User: The target is a nucleotidyltransferase from Phnomibacter: MHPIIDNNKKAIIELCKQHGIASLCVFGSVLRNDFGPESDVDFLVSYVPDQSQLEKFDAFLSLKNNLEHLLKRDVDLLDAESIDNKYLRFFINQEKQLLYGEA

The starting binder is a nanobody, numbered sequentially along its chain: EVQLQASGGGFVQPGGSLRLSCAASGATIIGRPMGWFRQAPGKEREFVSAIYSGRYTNHYYADSVKGRFTISRDNSKNTVYLQMNSLRAEDTATYYCAWISVSPDFRKTAYWGQGTQVTVSS

Here is the predicted structure of the unmutated complex.
Amino acid sequence: MHPIIDNNKKAIIELCKQHGIASLCVFGSVLRNDFGPESDVDFLVSYVPDQSQLEKFDAFLSLKNNLEHLLKRDVDLLDAESIDNKYLRFFINQEKQLLYGEA
Amino acid sequence: EVQLQASGGGFVQPGGSLRLSCAASGATIIGRPMGWFRQAPGKEREFVSAIYSGRYTNHYYADSVKGRFTISRDNSKNTVYLQMNSLRAEDTATYYCAWISVSPDFRKTAYWGQGTQVTVSS
């Protein structure tokens, strides 16, 4: 896995615990040869059950900001519940790698 | 300076539909969390829906409106919409759109548009 993830894995996991995250996966260019200095880091996120939608939105914004600070990169978070496109869901599920929790 | 123009409110019968618009000027909505909140008389402002669109679009809905309301945006018009279907009397409120900072405490740093009144009555 790319060093930006491996070198920061412990801190990423701690942020997940602090934000009520059930699972976090990486996907996209960070797992491929086309990841470069200007590439965003893509994460797929899901939340522990019984949170309100406002709590999830608050956690989403906070997690994005903290990951960007940690990684010194733009971060794209995708909430698994927001995926409407079945082809996008299939593509992500084929390439994603779990960092925290259960896939 | 950013300015928000909310519109589309009105009087509607139960079961009817309305579409609210929140046009932004002075800054792009691209990469900006936007939302809708509502306030009935004597109540606190409550969350209705939010949208964040970076490379991926994420949307959130209060439980009371899931399945009936749809949040969307049109980047070419720099505008966020709230499509409200199957309206009920309890949806009666002043609806506010919000220009939200990406900070951890978005409620402290949000710009609020002017409200638009939605009244659902038979």

Reply: All structures and binding effects here are computed rather than measured.

User: In the first round, is the binder's P33A/H59N variant predicted to strengthen or weaken binding?

Reply: It is predicted to weaken it, so the starting design remains the template, the best so far. Ala33 still meets the target's Phe57 and Leu61. Asn59 keeps the backbone hydrogen bond to target Ser82 but loses histidine's packing there and its hydrogen bond to Asp84, which may explain the decline.

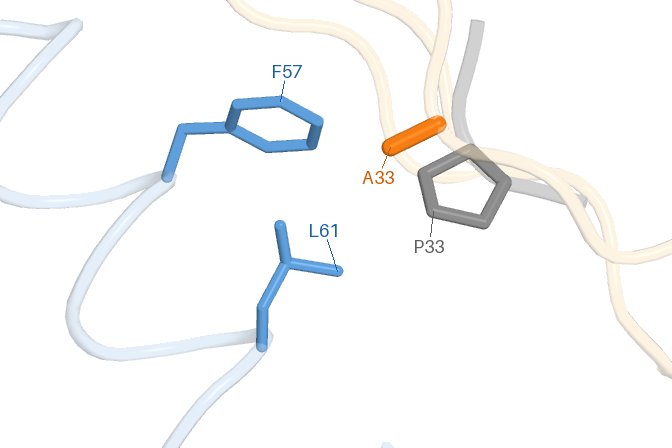
P33A beside target Phe57 and Leu61, with the old side chain gray, the new one orange and target residues blue. Here and below, any dashes link polar atoms that lie close in one sampled model; some don't hold up in repeat predictions, and the text doesn't count them.

User: Should A50D/V102L be considered a predicted gain-of-binding variant?

Reply: No, a large loss is predicted. Asp50, like the alanine before it, lies against target Phe57, probably a costly place for a charge. Leu102, like valine, only grazes the target.

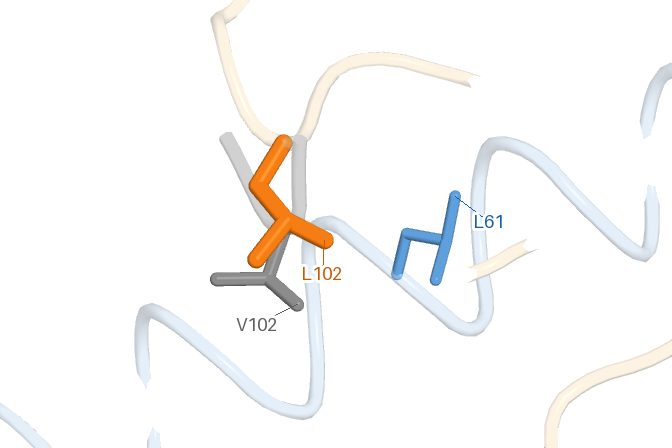
V102L near target Leu61.

User: Would Y52F/N58D be expected to bind less well than the template?

Reply: Yes, much weaker binding is predicted, and no reliable bound arrangement emerges. In the template, Tyr52 rests against target Phe60 and Lys64, while Asn58 hydrogen-bonds to the target backbone at Leu77 and Asp79. Aspartate lacks the amide's hydrogen-bond donor, one possible cause.

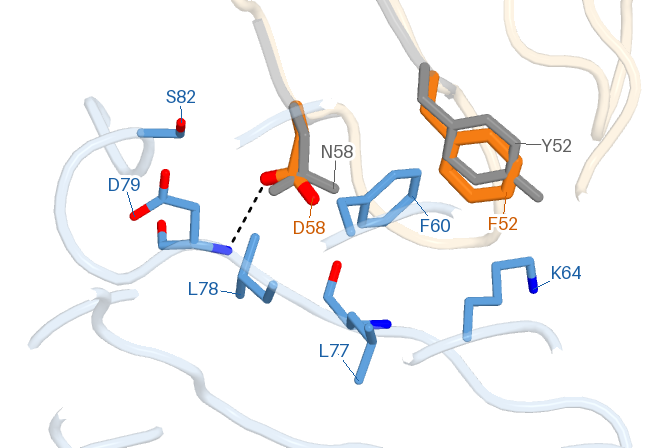
N58D and Y52F with target Phe60, Lys64, Leu77 and Asp79.

User: State how S103D/P104L alters the interaction with the target.

Reply: The predicted interaction is enhanced, and this becomes the template. Both CDR3 positions previously just skim the target. Now Asp103 makes a backbone hydrogen bond to target Ser62, and Leu104 makes one to target Asn66 while nestling against it and Asn65. Binder Lys108 also gains a salt bridge to target Asp58, suggesting a better-seated loop.

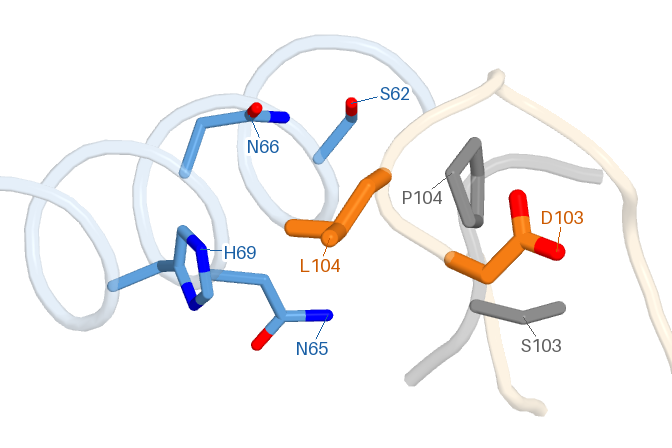
P104L and S103D by target Ser62, Asn65 and Asn66, with the old binder laid onto the new pose.

User: How does Y56H/V102E alter the way the binder recognises the target?

Reply: Predicted recognition worsens greatly. His56 loses tyrosine's contact with target Phe27. Glu102 gives up the hold that valine now has on target Asp58, Leu61 and Asn65, perhaps repelled by that aspartate, and binder Lys108 loses its salt bridge.

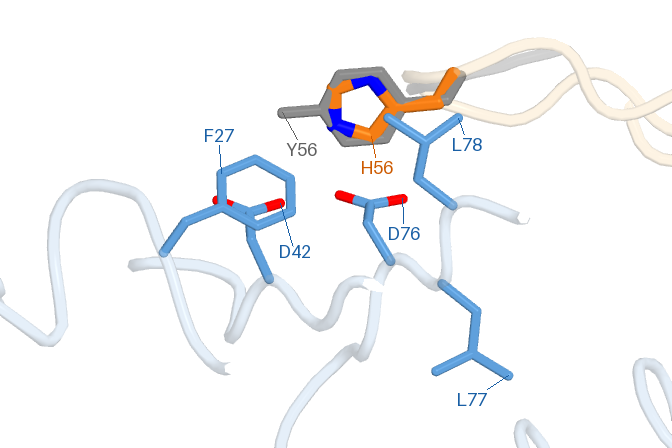
Y56H with target Phe27, Asp76 and Leu78.

User: Is Y56S/L104K predicted to strengthen or weaken binding?

Reply: It is predicted to weaken it severely, with no dependable placement of the binder. Removing the ring that meets target Phe27 and Leu78, or the leucine beside target Asn65 and Asn66, could be responsible.

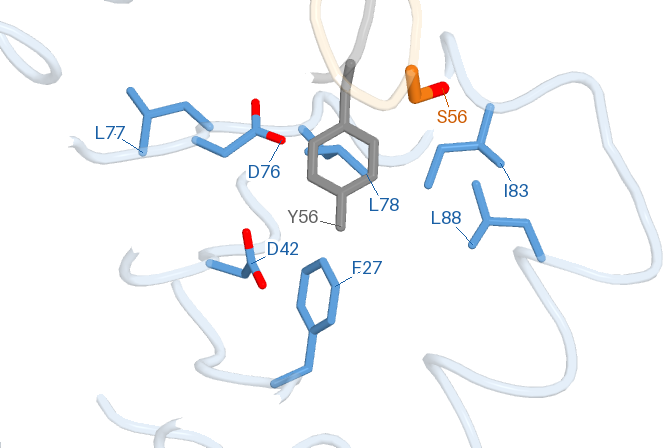
Y56S with target Phe27, Asp76 and Leu78.

User: Should R55K/Y56R/L104G be considered a predicted gain-of-binding variant?

Reply: No, predicted binding falls sharply. Lys55 keeps the salt bridge to target Asp42, and Arg56 retains tyrosine's neighbours while adding bridges to target Asp42 and Asp76. Gly104, however, lets go of target Asn65 and Asn66. Extra charge pairs do not guarantee a better design.

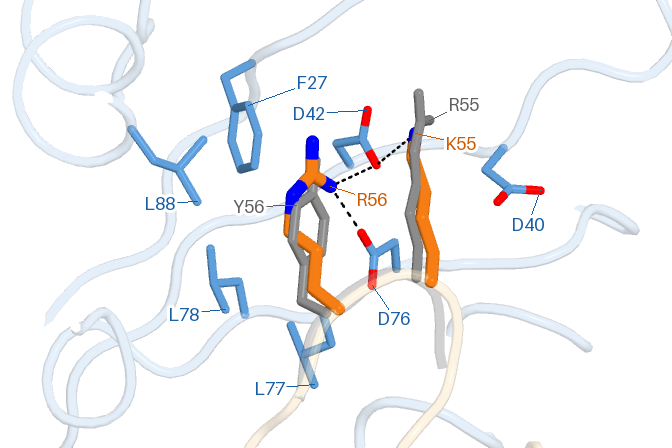
Y56R and R55K with target Phe27, Asp40, Asp42 and Asp76.

User: Would I51R/Y56R/F106M be expected to bind less well than the template?

Reply: Yes, far weaker binding is predicted. In the template, Ile51 hardly reaches the target, Tyr56 meets target Phe27, and Phe106 lies across target His19, Asp58, Ala59 and Ser62. The variant's placement is too uncertain for contacts to explain the loss.

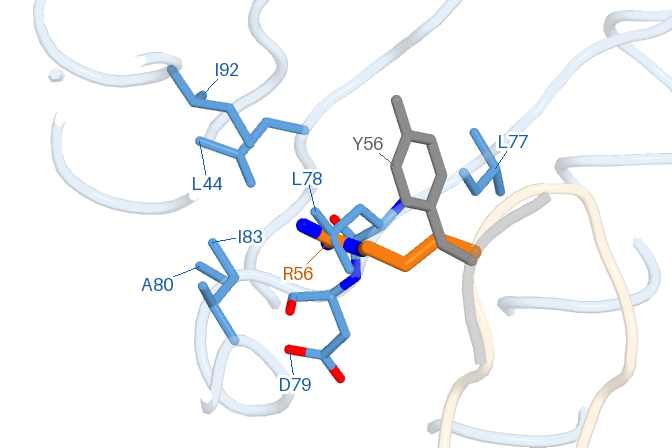
Y56R near target Leu77, Leu78 and Asp79, with the variant laid onto the earlier design's pose.

User: State how T28S/K108R alters the interaction.

Reply: The computed interaction is enhanced, and both substitutions enter the template. Binder position 28 has no stable contact before or after. Arg108 keeps the bridge to target Asp58 and adds packing against it and Leu54, plausibly through its larger side chain. Elsewhere, binder Arg55 gains bridges to target Asp40 and Asp76, and binder Tyr56 a hydrogen bond to target Asp42.

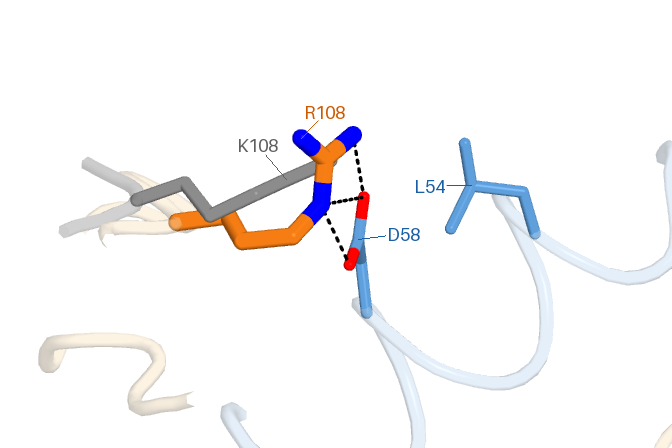
K108R with target Leu54 and Asp58.

User: How does R55K/F106L/A110T alter recognition?

Reply: Predicted recognition improves, making this the template. Lys55 bridges to target Asp40 and Asp42, though no longer Asp76. Leu106 keeps phenylalanine's contacts with target His19, Ala59 and Ser62 and adds Asp58, perhaps fitting this helical surface better. Thr110 makes no lasting contact, while binder Tyr52 now reaches target Phe57. No single substitution can take the credit.

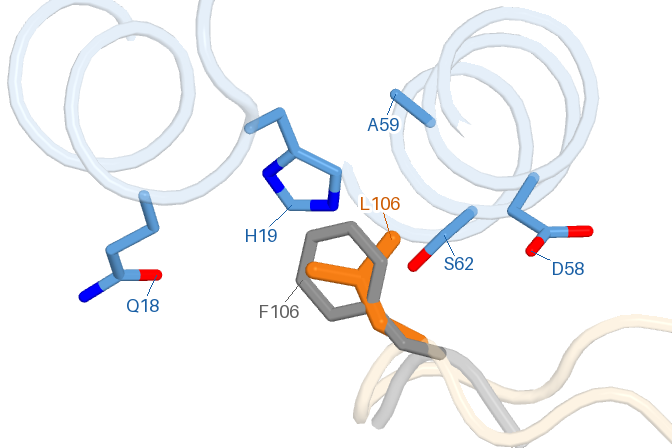
F106L with target His19, Asp58, Ala59 and Ser62.

User: Is H59F/D105F predicted to strengthen or weaken binding?

Reply: Neither; predicted binding stays about the same, and the template stands. Phe59 keeps the backbone bond to target Ser82 but loses the hydrogen bond to Asp84, so that bond alone seems unlikely to explain the first round. Binder position 105 stays peripheral.

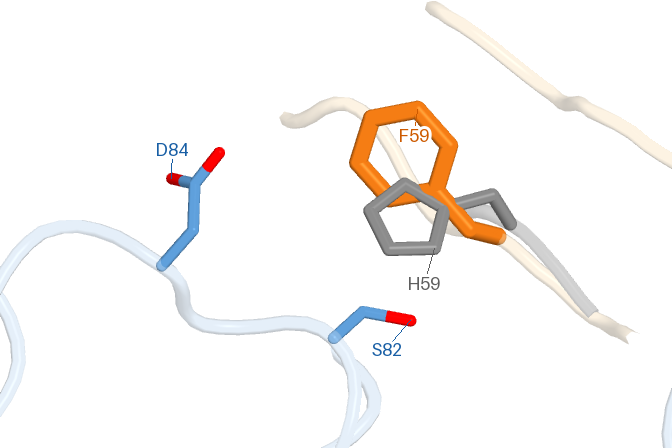
H59F with target Ser82 and Asp84.

User: Should Y56G/L106Y/R108Y be considered a predicted gain-of-binding variant?

Reply: No, a heavy loss is predicted. Gly56 abandons target Phe27, Asp42 and Asp76. Tyr106 leaves leucine's site for target Asn66, and Tyr108 trades the salt bridge for contact with target Leu61. Both CDR2 and CDR3 appear to lose anchors.

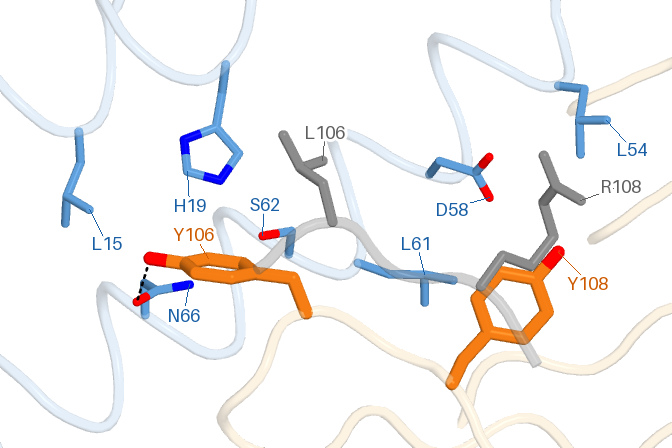
L106Y and R108Y with target His19, Asp58, Leu61 and Asn66.

User: Would Y52N/Y56A be expected to bind less well than the template?

Reply: Yes, much weaker binding is expected. Asn52 keeps target Phe60 but loses Phe57, Leu61 and Lys64, and Ala56 has no lasting contact. Binder Asn58 also loses its bond to target Leu77, suggesting that the rings help seat their neighbours.

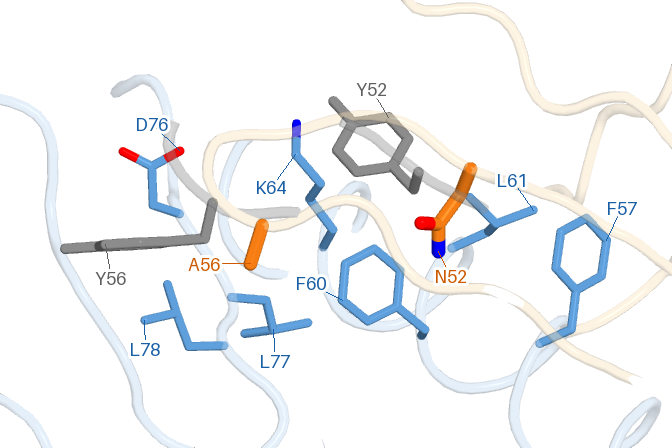
Y56A and Y52N with target Phe57, Phe60, Asp76 and Leu78.

User: State how K55R/R108K alters the interaction.

Reply: The predicted interaction is greatly diminished. Arg55 bridges to target Asp42 and Asp76 instead of Asp40 and Asp42. Lys108 keeps its bridge but loses packing against target Leu54 and Asp58, and binder Tyr56 loses its hydrogen bond. Both restored residues occur in earlier templates, and the contacts only partly explain so large a drop.

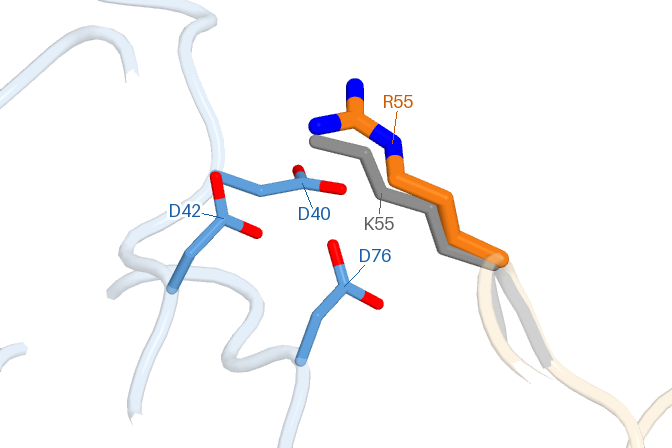
K55R with target Asp40, Asp42 and Asp76.

User: How does N58W/H59T/L106D alter recognition?

Reply: Modelled recognition becomes far worse. Trp58 loses the hydrogen bond to the backbone of target Asp79, and Thr59 loses those to target Ser82 and Asp84. Asp106 replaces leucine's packing with hydrogen bonds to target His19 and Ser62, which may not repay stripping water from a charge.

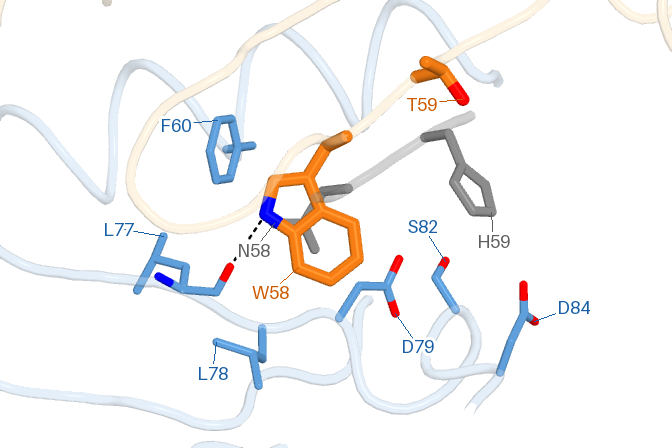
N58W and H59T with target Leu77, Asp79, Ser82 and Asp84.

User: Is D105Q/L106H/R108F predicted to strengthen or weaken binding?

Reply: It is predicted to weaken it greatly. Binder position 105 remains marginal. His106 hydrogen-bonds to target His19 and Ser62 but leaves Asp58 and Ala59. Phe108 touches target Asp58 and Leu61 but cannot form arginine's salt bridge, a likely cost.

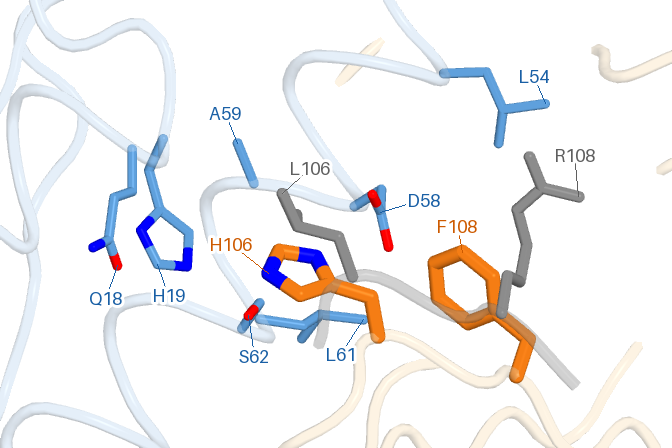
L106H and R108F with target His19, Asp58, Leu61 and Ser62.

User: Should I51R/Y56K be considered a predicted gain-of-binding variant?

Reply: No, computed binding drops steeply. Arg51, like isoleucine, only brushes target Phe57. Lys56 loses tyrosine's contacts and scarcely reaches target Asp76, so positive charge seems a poor replacement for the ring, even beside acidic residues.

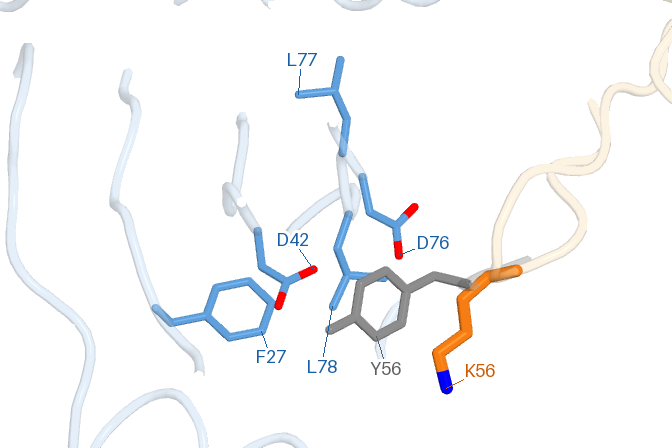
Y56K with target Phe27, Asp42, Asp76 and Leu78.

User: Would I30R/L104Y be expected to bind less well than the template?

Reply: No, comparable binding is predicted, and the template is kept. Binder position 30 has no stable contact either way. Tyr104 preserves leucine's backbone bonds to target Ser62 and Asn66 and its packing against Asn65 and Asn66, suggesting that either bulky side chain serves.

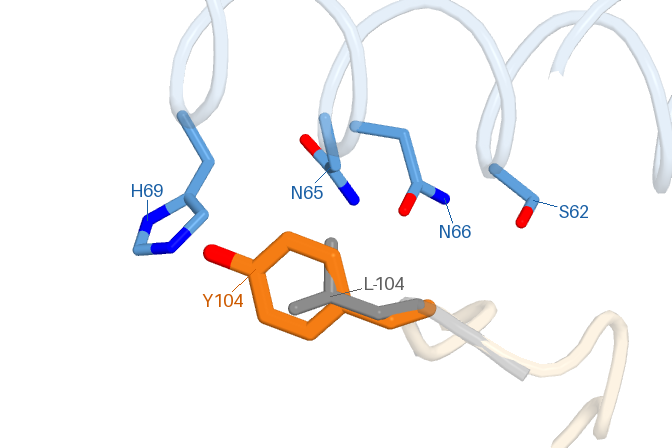
L104Y with target Ser62, Asn65 and Asn66.

User: Which design is best overall?

Reply: The template from round ten, carrying T28S, R55K, S103D, P104L, F106L, K108R and A110T. Its interface is confidently modelled, and it is predicted to bind far better than the start.

Its sequence is: EVQLQASGGGFVQPGGSLRLSCAASGASIIGRPMGWFRQAPGKEREFVSAIYSGKYTNHYYADSVKGRFTISRDNSKNTVYLQMNSLRAEDTATYYCAWISVDLDLRRTTYWGQGTQVTVSS

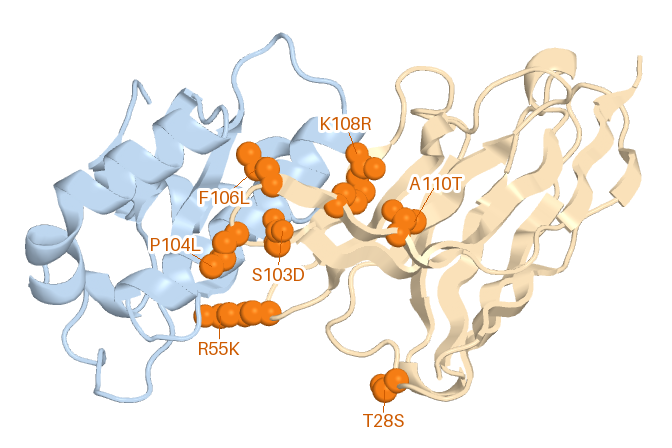
The final complex, with the target pale blue, the binder pale orange and side chains that differ from the start as orange spheres.

User: What does this target want from a binder?

Reply: The predictions favor nonpolar cover for the target's helical Leu54, Phe57, Phe60 and Leu61, supplied by binder Pro33, Phe37, Phe47, Ala50, Tyr52, Tyr60 and Ile100. In CDR2, they favor Lys55 facing target Asp40 and Asp42, the Tyr56 ring against target Phe27 and Leu78, and the Asn58 amide bonding to the target backbone.

In CDR3, they favor backbone hydrogen bonds from positions 102 to 104, leucine or tyrosine at 104, leucine at 106, and Arg108 against target Leu54 and Asp58.

They disfavor replacing binder Tyr56, placing acids at binder positions 50, 58, 102 or 106, and putting aromatics at 108. Each of these comes with other substitutions, so individual blame is an inference. The most consistent warning concerns Tyr56: every variant lacking it is predicted to bind far worse.